# Varying a nanobody against ribonuclease H

The target was a bacterial ribonuclease H, an enzyme that cleaves the RNA strand of RNA–DNA hybrids.

Target sequence: MKSVKLFSDGSCLGNPGAGGWAYILQYGDAIKKASGAEAMTTNNQMELTAAIMGLSALKQPCRVELFTDSEYVVKAISSWLAKWVATDFKGKKNADLWRRYLAAAAPHEIKASWVKGHAGHPQNEECDAMARAAAEAIKG

Starting nanobody sequence: EVQLVESGGGLVQPGRSLTLSCAASGFDLRVGAMGWYRQAPGKQRELVAAIMGEQIAYADSVKGRFTISRDNAKNSIYLQMNSLRPEDTALYYCAAVGLRIYDMYWGQGTQVTVSS

Folding the sequences together gives this model.
């Protein structure tokens, strides 16, 4: 099983508002990057979408180290999701996105790690820039 | 075809312990979520404990007294119930949740009665 690093970030110019997501997948010297935008979305939705899109780009089961500055994404993946799934997301936002995450994550072994934003983490800073650029582009 | 078979219920005195078992077939515990739920007469069914991957969650009312565990080789989950109280009296269900298609599968339940 290959070990990969996934760096992800989301950005939103309002909450709700125009938003962008980005990821960088890294396996040794191989790098894949992508970004996208949504015209009306939220910060948490873009943070989660970035992780979903990165996992969906994997073509085989992997051990994935996910790095994000989203406490929401890290805490849910590490601690909250078991209860949320067991209660069918009662009273929780973004249930449909989380179900997409779970489907995309199912073949993989995921470890989520929080990184402090603007603290000199080059790949996450690049993701932040890509996500902001995508959000600004869709805003006009 | 997902099948869940609970066992281990019974009548016990307050303060005693009981272990429930749930054997699953047609469902892979490694890639799904499973849990224990209970329904007392006249009440809504409530989550007792859940397990998904390495994550475990408990209802506040049972935290510290109940322990959920998993045996992947037997495709089974367990509920160790310590320090039982009359308010733990309920029909206890095992359930499984598919993660790709969000179908919920239920066992038939096993009765736990805590009474002097």
């Amino acid at each position: 099983m290959k070990s990969v690093k996934l760096f992800s970030d989301g950005s939103c110019l309002g909450n709700p508002g125009a938003g962008g997501w980005a990821y960088i997948l890294q396996y040794g010297d191989a790098i894949k990057k992508a970004s996208g935008a949504e015209a009306m979305t939220t910060n948490n939705q873009m943070e989660l979408t970035a992780a979903i899109m990165g996992l969906s780009a994997l073509k085989q089961p992997c051990r994935v180290e996910l790095f994000t500055d989203s406490e929401y994404v890290v805490k849910a993946i590490s601690s909250w999701l078991a209860k949320w799934v067991a209660t069918d997301f009662k009273g929780k936002k973004n249930a449909d996105l989380w179900r997409r995450y779970l489907a995309a994550a199912a073949p993989h072994e995921i470890k989520a790690s929080w990184v402090k934003g603007h603290a000199g983490h080059p790949q996450n800073e690049e993701c932040d820039a890509m996500a902001r650029a995508a959000a600004e582009a869709i805003k006009g | 075809e997902v099948q869940l078979v609970e066992s281990g219920g019974g009548l016990v005195q307050p303060g005693r312990s009981l272990t429930l078992s749930c054997a699953a077939s047609g469902f892979d515990l490694r890639v799904g979520a499973m849990g224990w739920y209970r329904q007392a007469p006249g009440k809504q069914r409530e989550l007792v404990a859940a397990i998904m991957g390495e994550q475990i969650a408990y209802a506040d009312s049972v935290k510290g007294r109940f322990t959920i565990s998993r045996d992947n080789a037997k495709n089974s989950i367990y509920l160790q119930m310590n320090s039982l109280r009359p308010e733990d009296t309920a029909l206890y269900y095992c359930a499984a949740v598919g993660l790709r298609i969000y179908d919920m599968y239920w066992g038939q339940g096993t009765q736990v009665t805590v009474s002097s």

The site on the target comprised a helical stretch from A76 to T87, loop residues D88 and F89, and a helical face bearing R99, L102, A103 and A106. Numbering is sequential along each chain and follows no antibody convention.

Nothing was measured experimentally; all structures and binding effects were computed. Each candidate was made from, and compared with, the best design so far, called the reference.

## Candidate 1

On this prediction, A to L at position 33 with M to I at position 52 would weaken binding. In CDR1, leucine made fuller contact with target V85 and reached A86. In CDR2, however, methionine had touched target L81, A82, V85 and L102, whereas isoleucine reached only A82. The pair was dropped, with neither mutation's effect isolated.

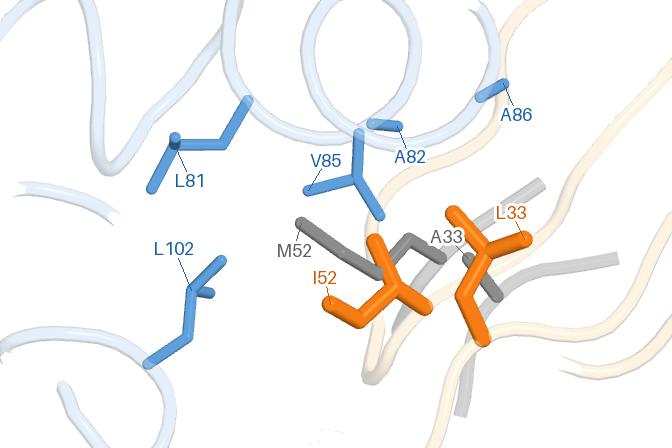
A to L at 33 and M to I at 52, old side chains gray and new orange, with target L81, A82, V85, A86 and L102 in blue. In every panel, a dashed line is a polar contact in that particular model; the description keeps to bonds found in a majority of the models.

## Candidate 2

With Q to M at position 55, the target was expected to be held more weakly. This CDR2 glutamine had hydrogen-bonded to the backbone of target I77, L81 and A82. Methionine covered similar ground without an amide to make those bonds, which may have mattered in this background. Glutamine stayed.

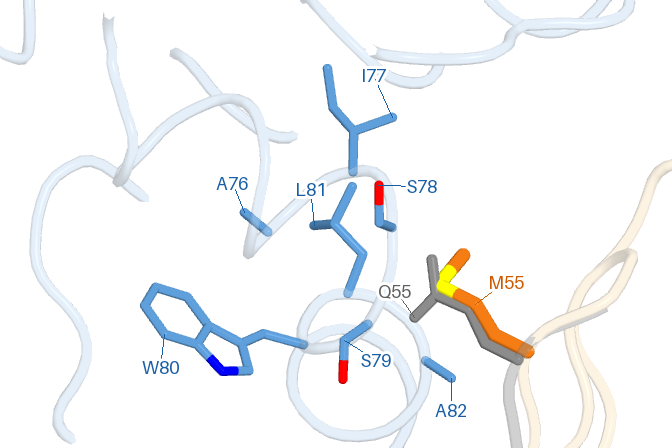
Q to M at 55, beside target A76 through A82.

## Candidate 3

M to R at position 104 was predicted to favor binding. This CDR3 methionine had only grazed target A86, while arginine hydrogen-bonded to the backbone of target V85, plausibly giving an available carbonyl a partner. A backbone hydrogen bond also appeared between binder L99 and target A103. This candidate became the reference.

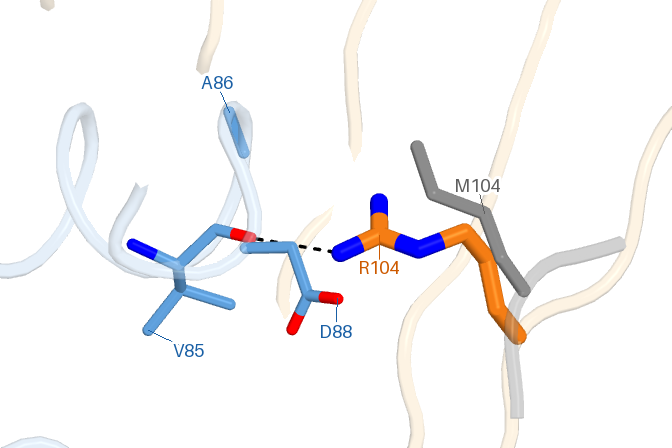
M to R at 104, with target V85, A86 and D88.

## Candidate 4

A to L at position 33, now alone, was compared with the reference, and its computed binding was better. Alanine had scarcely reached target V85; leucine rested against A82, V85 and A86. Covering that nonpolar patch apparently outweighed losing the bond from binder L99 to target A103 and the contacts of binder Y102 with target V85. Leucine was carried forward.

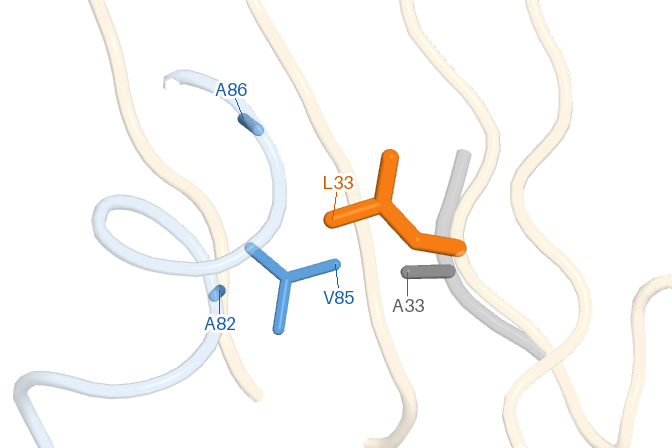
A to L at 33, with target A82, V85 and A86.

## Candidate 5

As modelled, Y to D at position 58 would leave binding about the same. Both residues merely brushed target K83, suggesting that this CDR2 position was too peripheral for a negative charge to help. Tyrosine stayed.

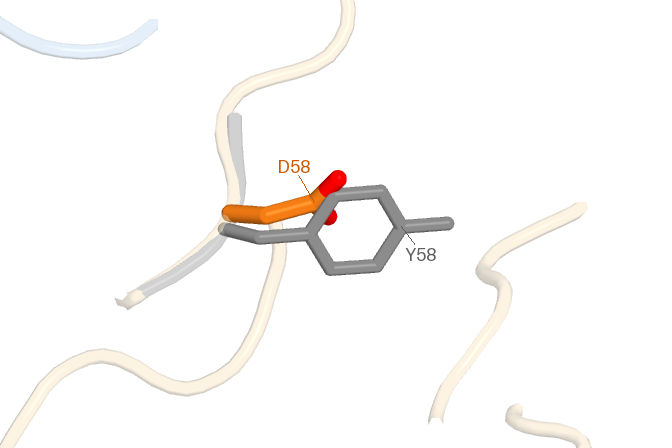
Y to D at 58, with no target residue close enough to draw.

## Candidate 6

Were M to I at position 52 adopted alone, the predicted hold on the target would be far weaker. Methionine had spanned target L81, A82 and V85, and isoleucine kept only A82, probably because its shorter, branched side chain lacked the reach. Binder Y102 also lost target D88 and F89, while gaining a hydrogen bond to the backbone of target R99. Methionine was retained.

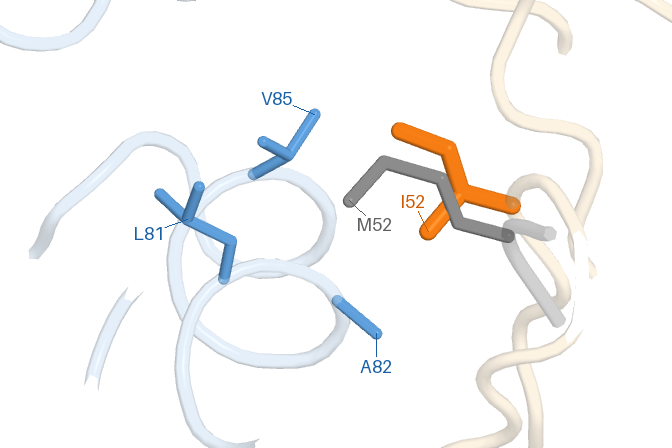
M to I at 52, with target L81, A82 and V85.

## Candidate 7

L to P at position 33 was computed to be unfavorable for binding. Proline kept target V85 but gave up A82 and A86, and binder M52 lost its own contact with V85. Poorer coverage of the helix likely outweighed a new contact between binder L99 and target A106. Leucine stayed.

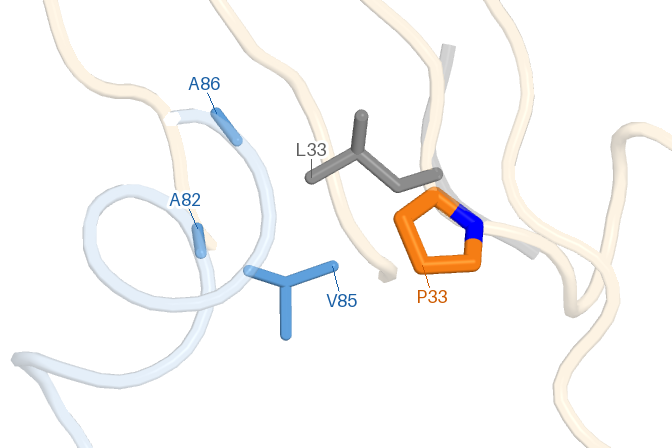
L to P at 33, with target A82, V85 and A86.

## Candidate 8

The candidate combining L to I at position 29 with G to I at position 98 was predicted to bind better than the reference. Neither position, in CDR1 and CDR3 respectively, touched the target consistently before or after, so the contacts did not explain the gain. Both mutations were carried forward, their separate contributions unknown.

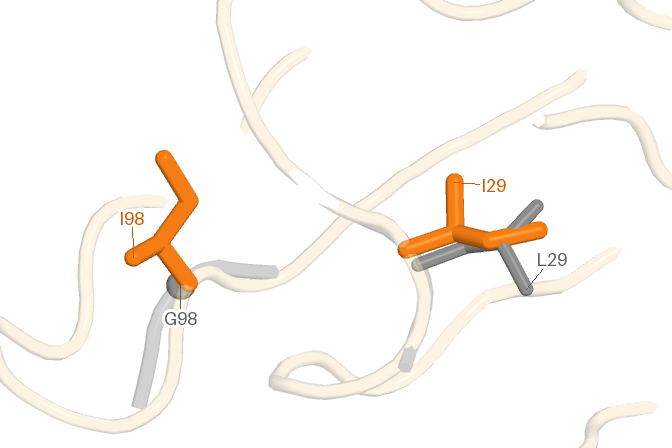
L to I at 29 and G to I at 98, with no target residue near enough to show.

## Candidate 9

On this prediction, V to T at position 97 with L to V at position 99 would make binding weaker. Threonine still met target V85, but brought a polar hydroxyl to a nonpolar contact. The shorter valine only skimmed target L102, where leucine had rested, and binder Y102 lost that residue too. Either CDR3 mutation could have been responsible, and neither was kept.

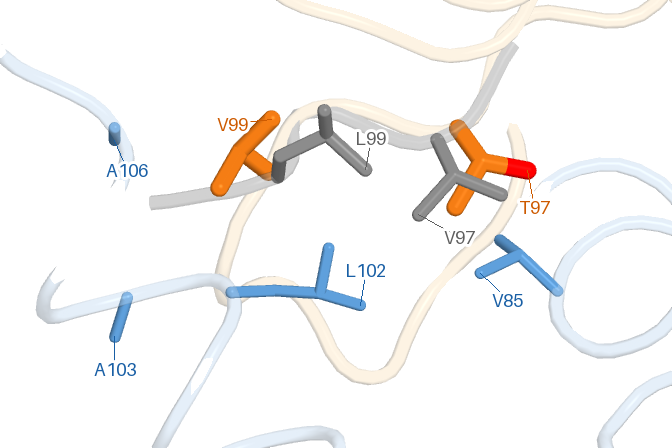
V to T at 97 and L to V at 99, with target V85, L102, A103 and A106.

## Candidate 10

With Q to M at position 55 retried on the current reference, the target was expected to be held about equally tightly. The backbone hydrogen bonds vanished again, but methionine now lay against target I77 as well as S78, S79, L81 and A82. That broader packing may have offset the loss, unlike in candidate 2. The reference kept glutamine.

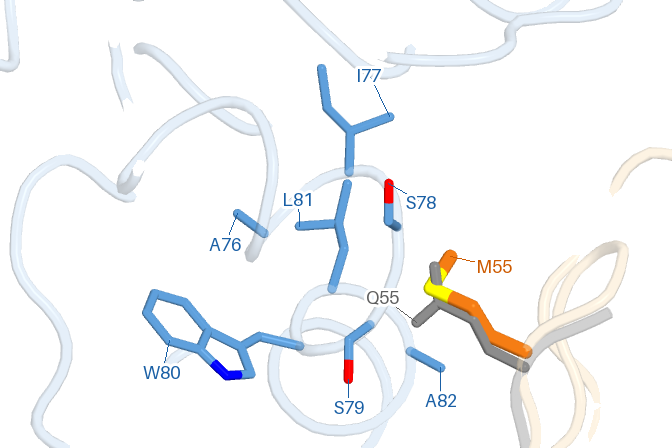
Q to M at 55, alongside target A76 through A82.

## Candidate 11

G to A at position 32 with E to T at position 54 was predicted to be neutral for binding. Consistent with that, these CDR1 and CDR2 positions made no lasting target contact in either form. Neither mutation was kept.

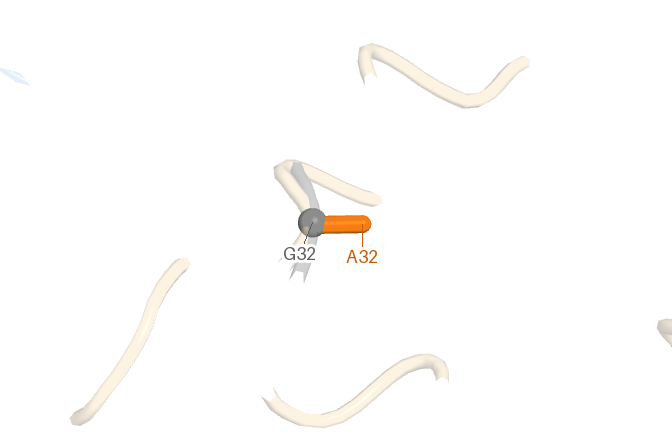
G to A at 32, with no target residue within drawing range.

## Candidate 12

R to H at position 100 was set against the reference, and its computed binding was roughly equivalent. This CDR3 arginine had leaned on target A106, whereas histidine lightly touched target L102, A103 and A106. The arginine contact thus seemed to contribute little, and the reference stood.

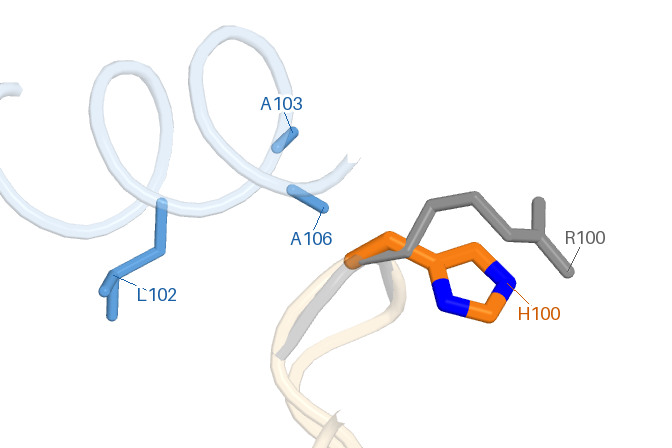
R to H at 100, with target L102, A103 and A106.

## Candidate 13

As modelled, Y to P at position 102 would weaken binding. This CDR3 tyrosine had nestled among target V85, F89, R99 and L102 and hydrogen-bonded to D88. Proline made no persistent contact. Binder M52 gained target L102 and binder R104 bonded to the backbone of target A86, but these apparently could not replace the ring and its hydroxyl. Tyrosine stayed.

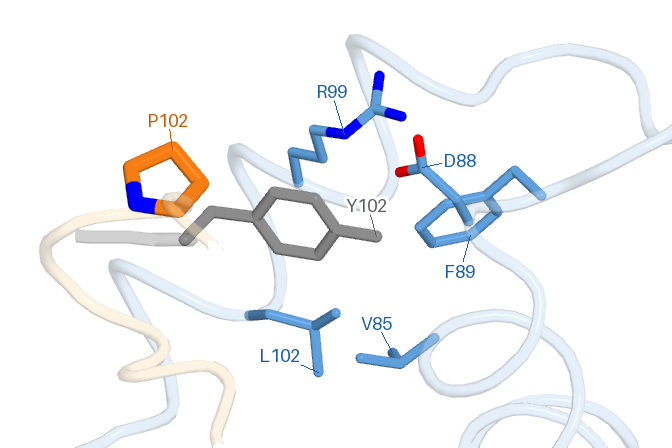
Y to P at 102, with target V85, D88, F89, R99 and L102.

## Candidate 14

Were Y to D at position 102 and R to F at position 104 adopted, the predicted hold would be far weaker. Aspartate formed a salt bridge with target R99 but lost tyrosine's other partners. Phenylalanine lay against target D88, replacing an arginine that in this reference had both paired with that charge and bonded to the backbone of target V85. Both losses plausibly contributed, and the pair was dropped.

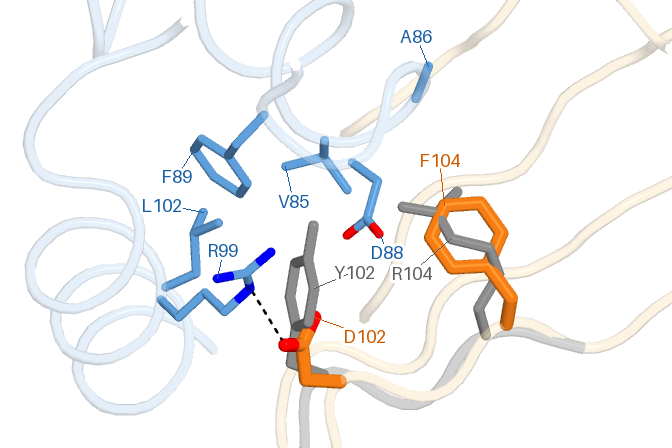
Y to D at 102 and R to F at 104, with target V85, A86, D88, F89, R99 and L102.

## Candidate 15

I to V at position 29 with M to I at position 52 was computed to be unfavorable for binding. Position 29 still had no regular target contact, while isoleucine at 52 again lost target L81 and V85. Candidate 6 pointed to position 52 as the likelier cause, although the penalty here was smaller. Neither mutation was kept.

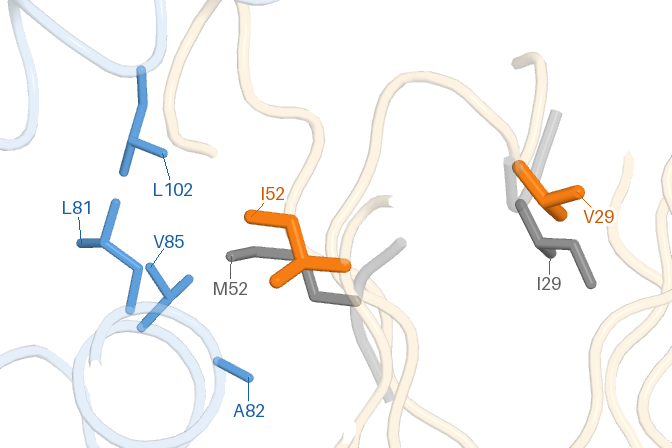
I to V at 29 and M to I at 52, with target L81, A82, V85 and L102.

## Candidate 16

The candidate with L to D at position 33 was predicted to bind far worse than the reference. It could not be placed reliably on the target, so its contacts were unknown. Leucine had covered target A82, V85 and A86, and burying a charge against those nonpolar side chains would presumably be costly. Leucine stayed.

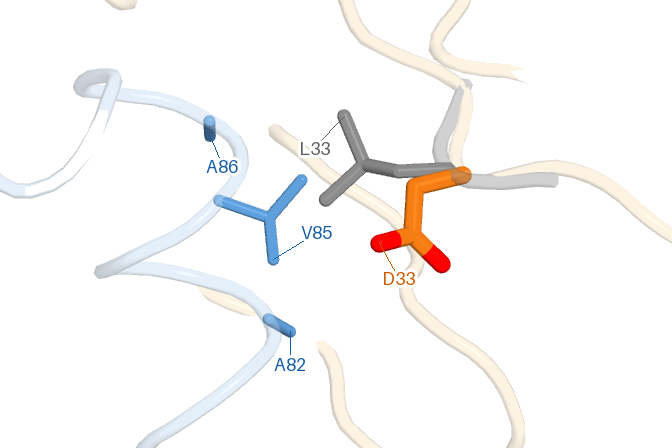
L to D at 33, laid onto the earlier design's pose, with target A82, V85 and A86.

## The best design and what the target wants

Candidate 8 ranked best overall. It carried L to I at position 29, A to L at position 33, G to I at position 98 and M to R at position 104. Its predicted binding was far better than the starting design's, and its interface was modelled with confidence.

Final sequence: EVQLVESGGGLVQPGRSLTLSCAASGFDIRVGLMGWYRQAPGKQRELVAAIMGEQIAYADSVKGRFTISRDNAKNSIYLQMNSLRPEDTALYYCAAVILRIYDRYWGQGTQVTVSS

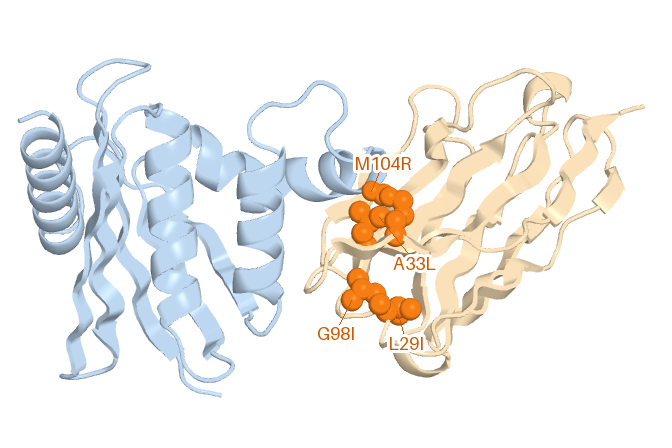
The final complex, target pale blue and binder pale orange, with side chains that differ from the start as orange spheres.

The predictions favored nonpolar cover over target L81, A82, V85 and A86, supplied by leucine at binder position 33 and long, flexible methionine at 52. Around the target's D88–F89 loop, they favored side chains with polar tips: tyrosine at binder position 102 to pack and hydrogen-bond, and arginine at 104 to reach both target D88 and the V85 backbone.

Binder V97 and L99 added nonpolar contacts, though they were only varied together, as were the favored isoleucines at 29 and 98. Binder Q55 bonded to the target backbone but outranked methionine only in the starting background. Binder Y37, L47 and A57 touched the target and went untested, while positions 32, 54, 58 and 100 tolerated the mutations tried.

The predictions argued against aspartate, proline or a small alanine at binder position 33, branched isoleucine at 52, proline at 102, and trading the tyrosine and arginine at 102 and 104 for aspartate and phenylalanine, even with a new salt bridge in return.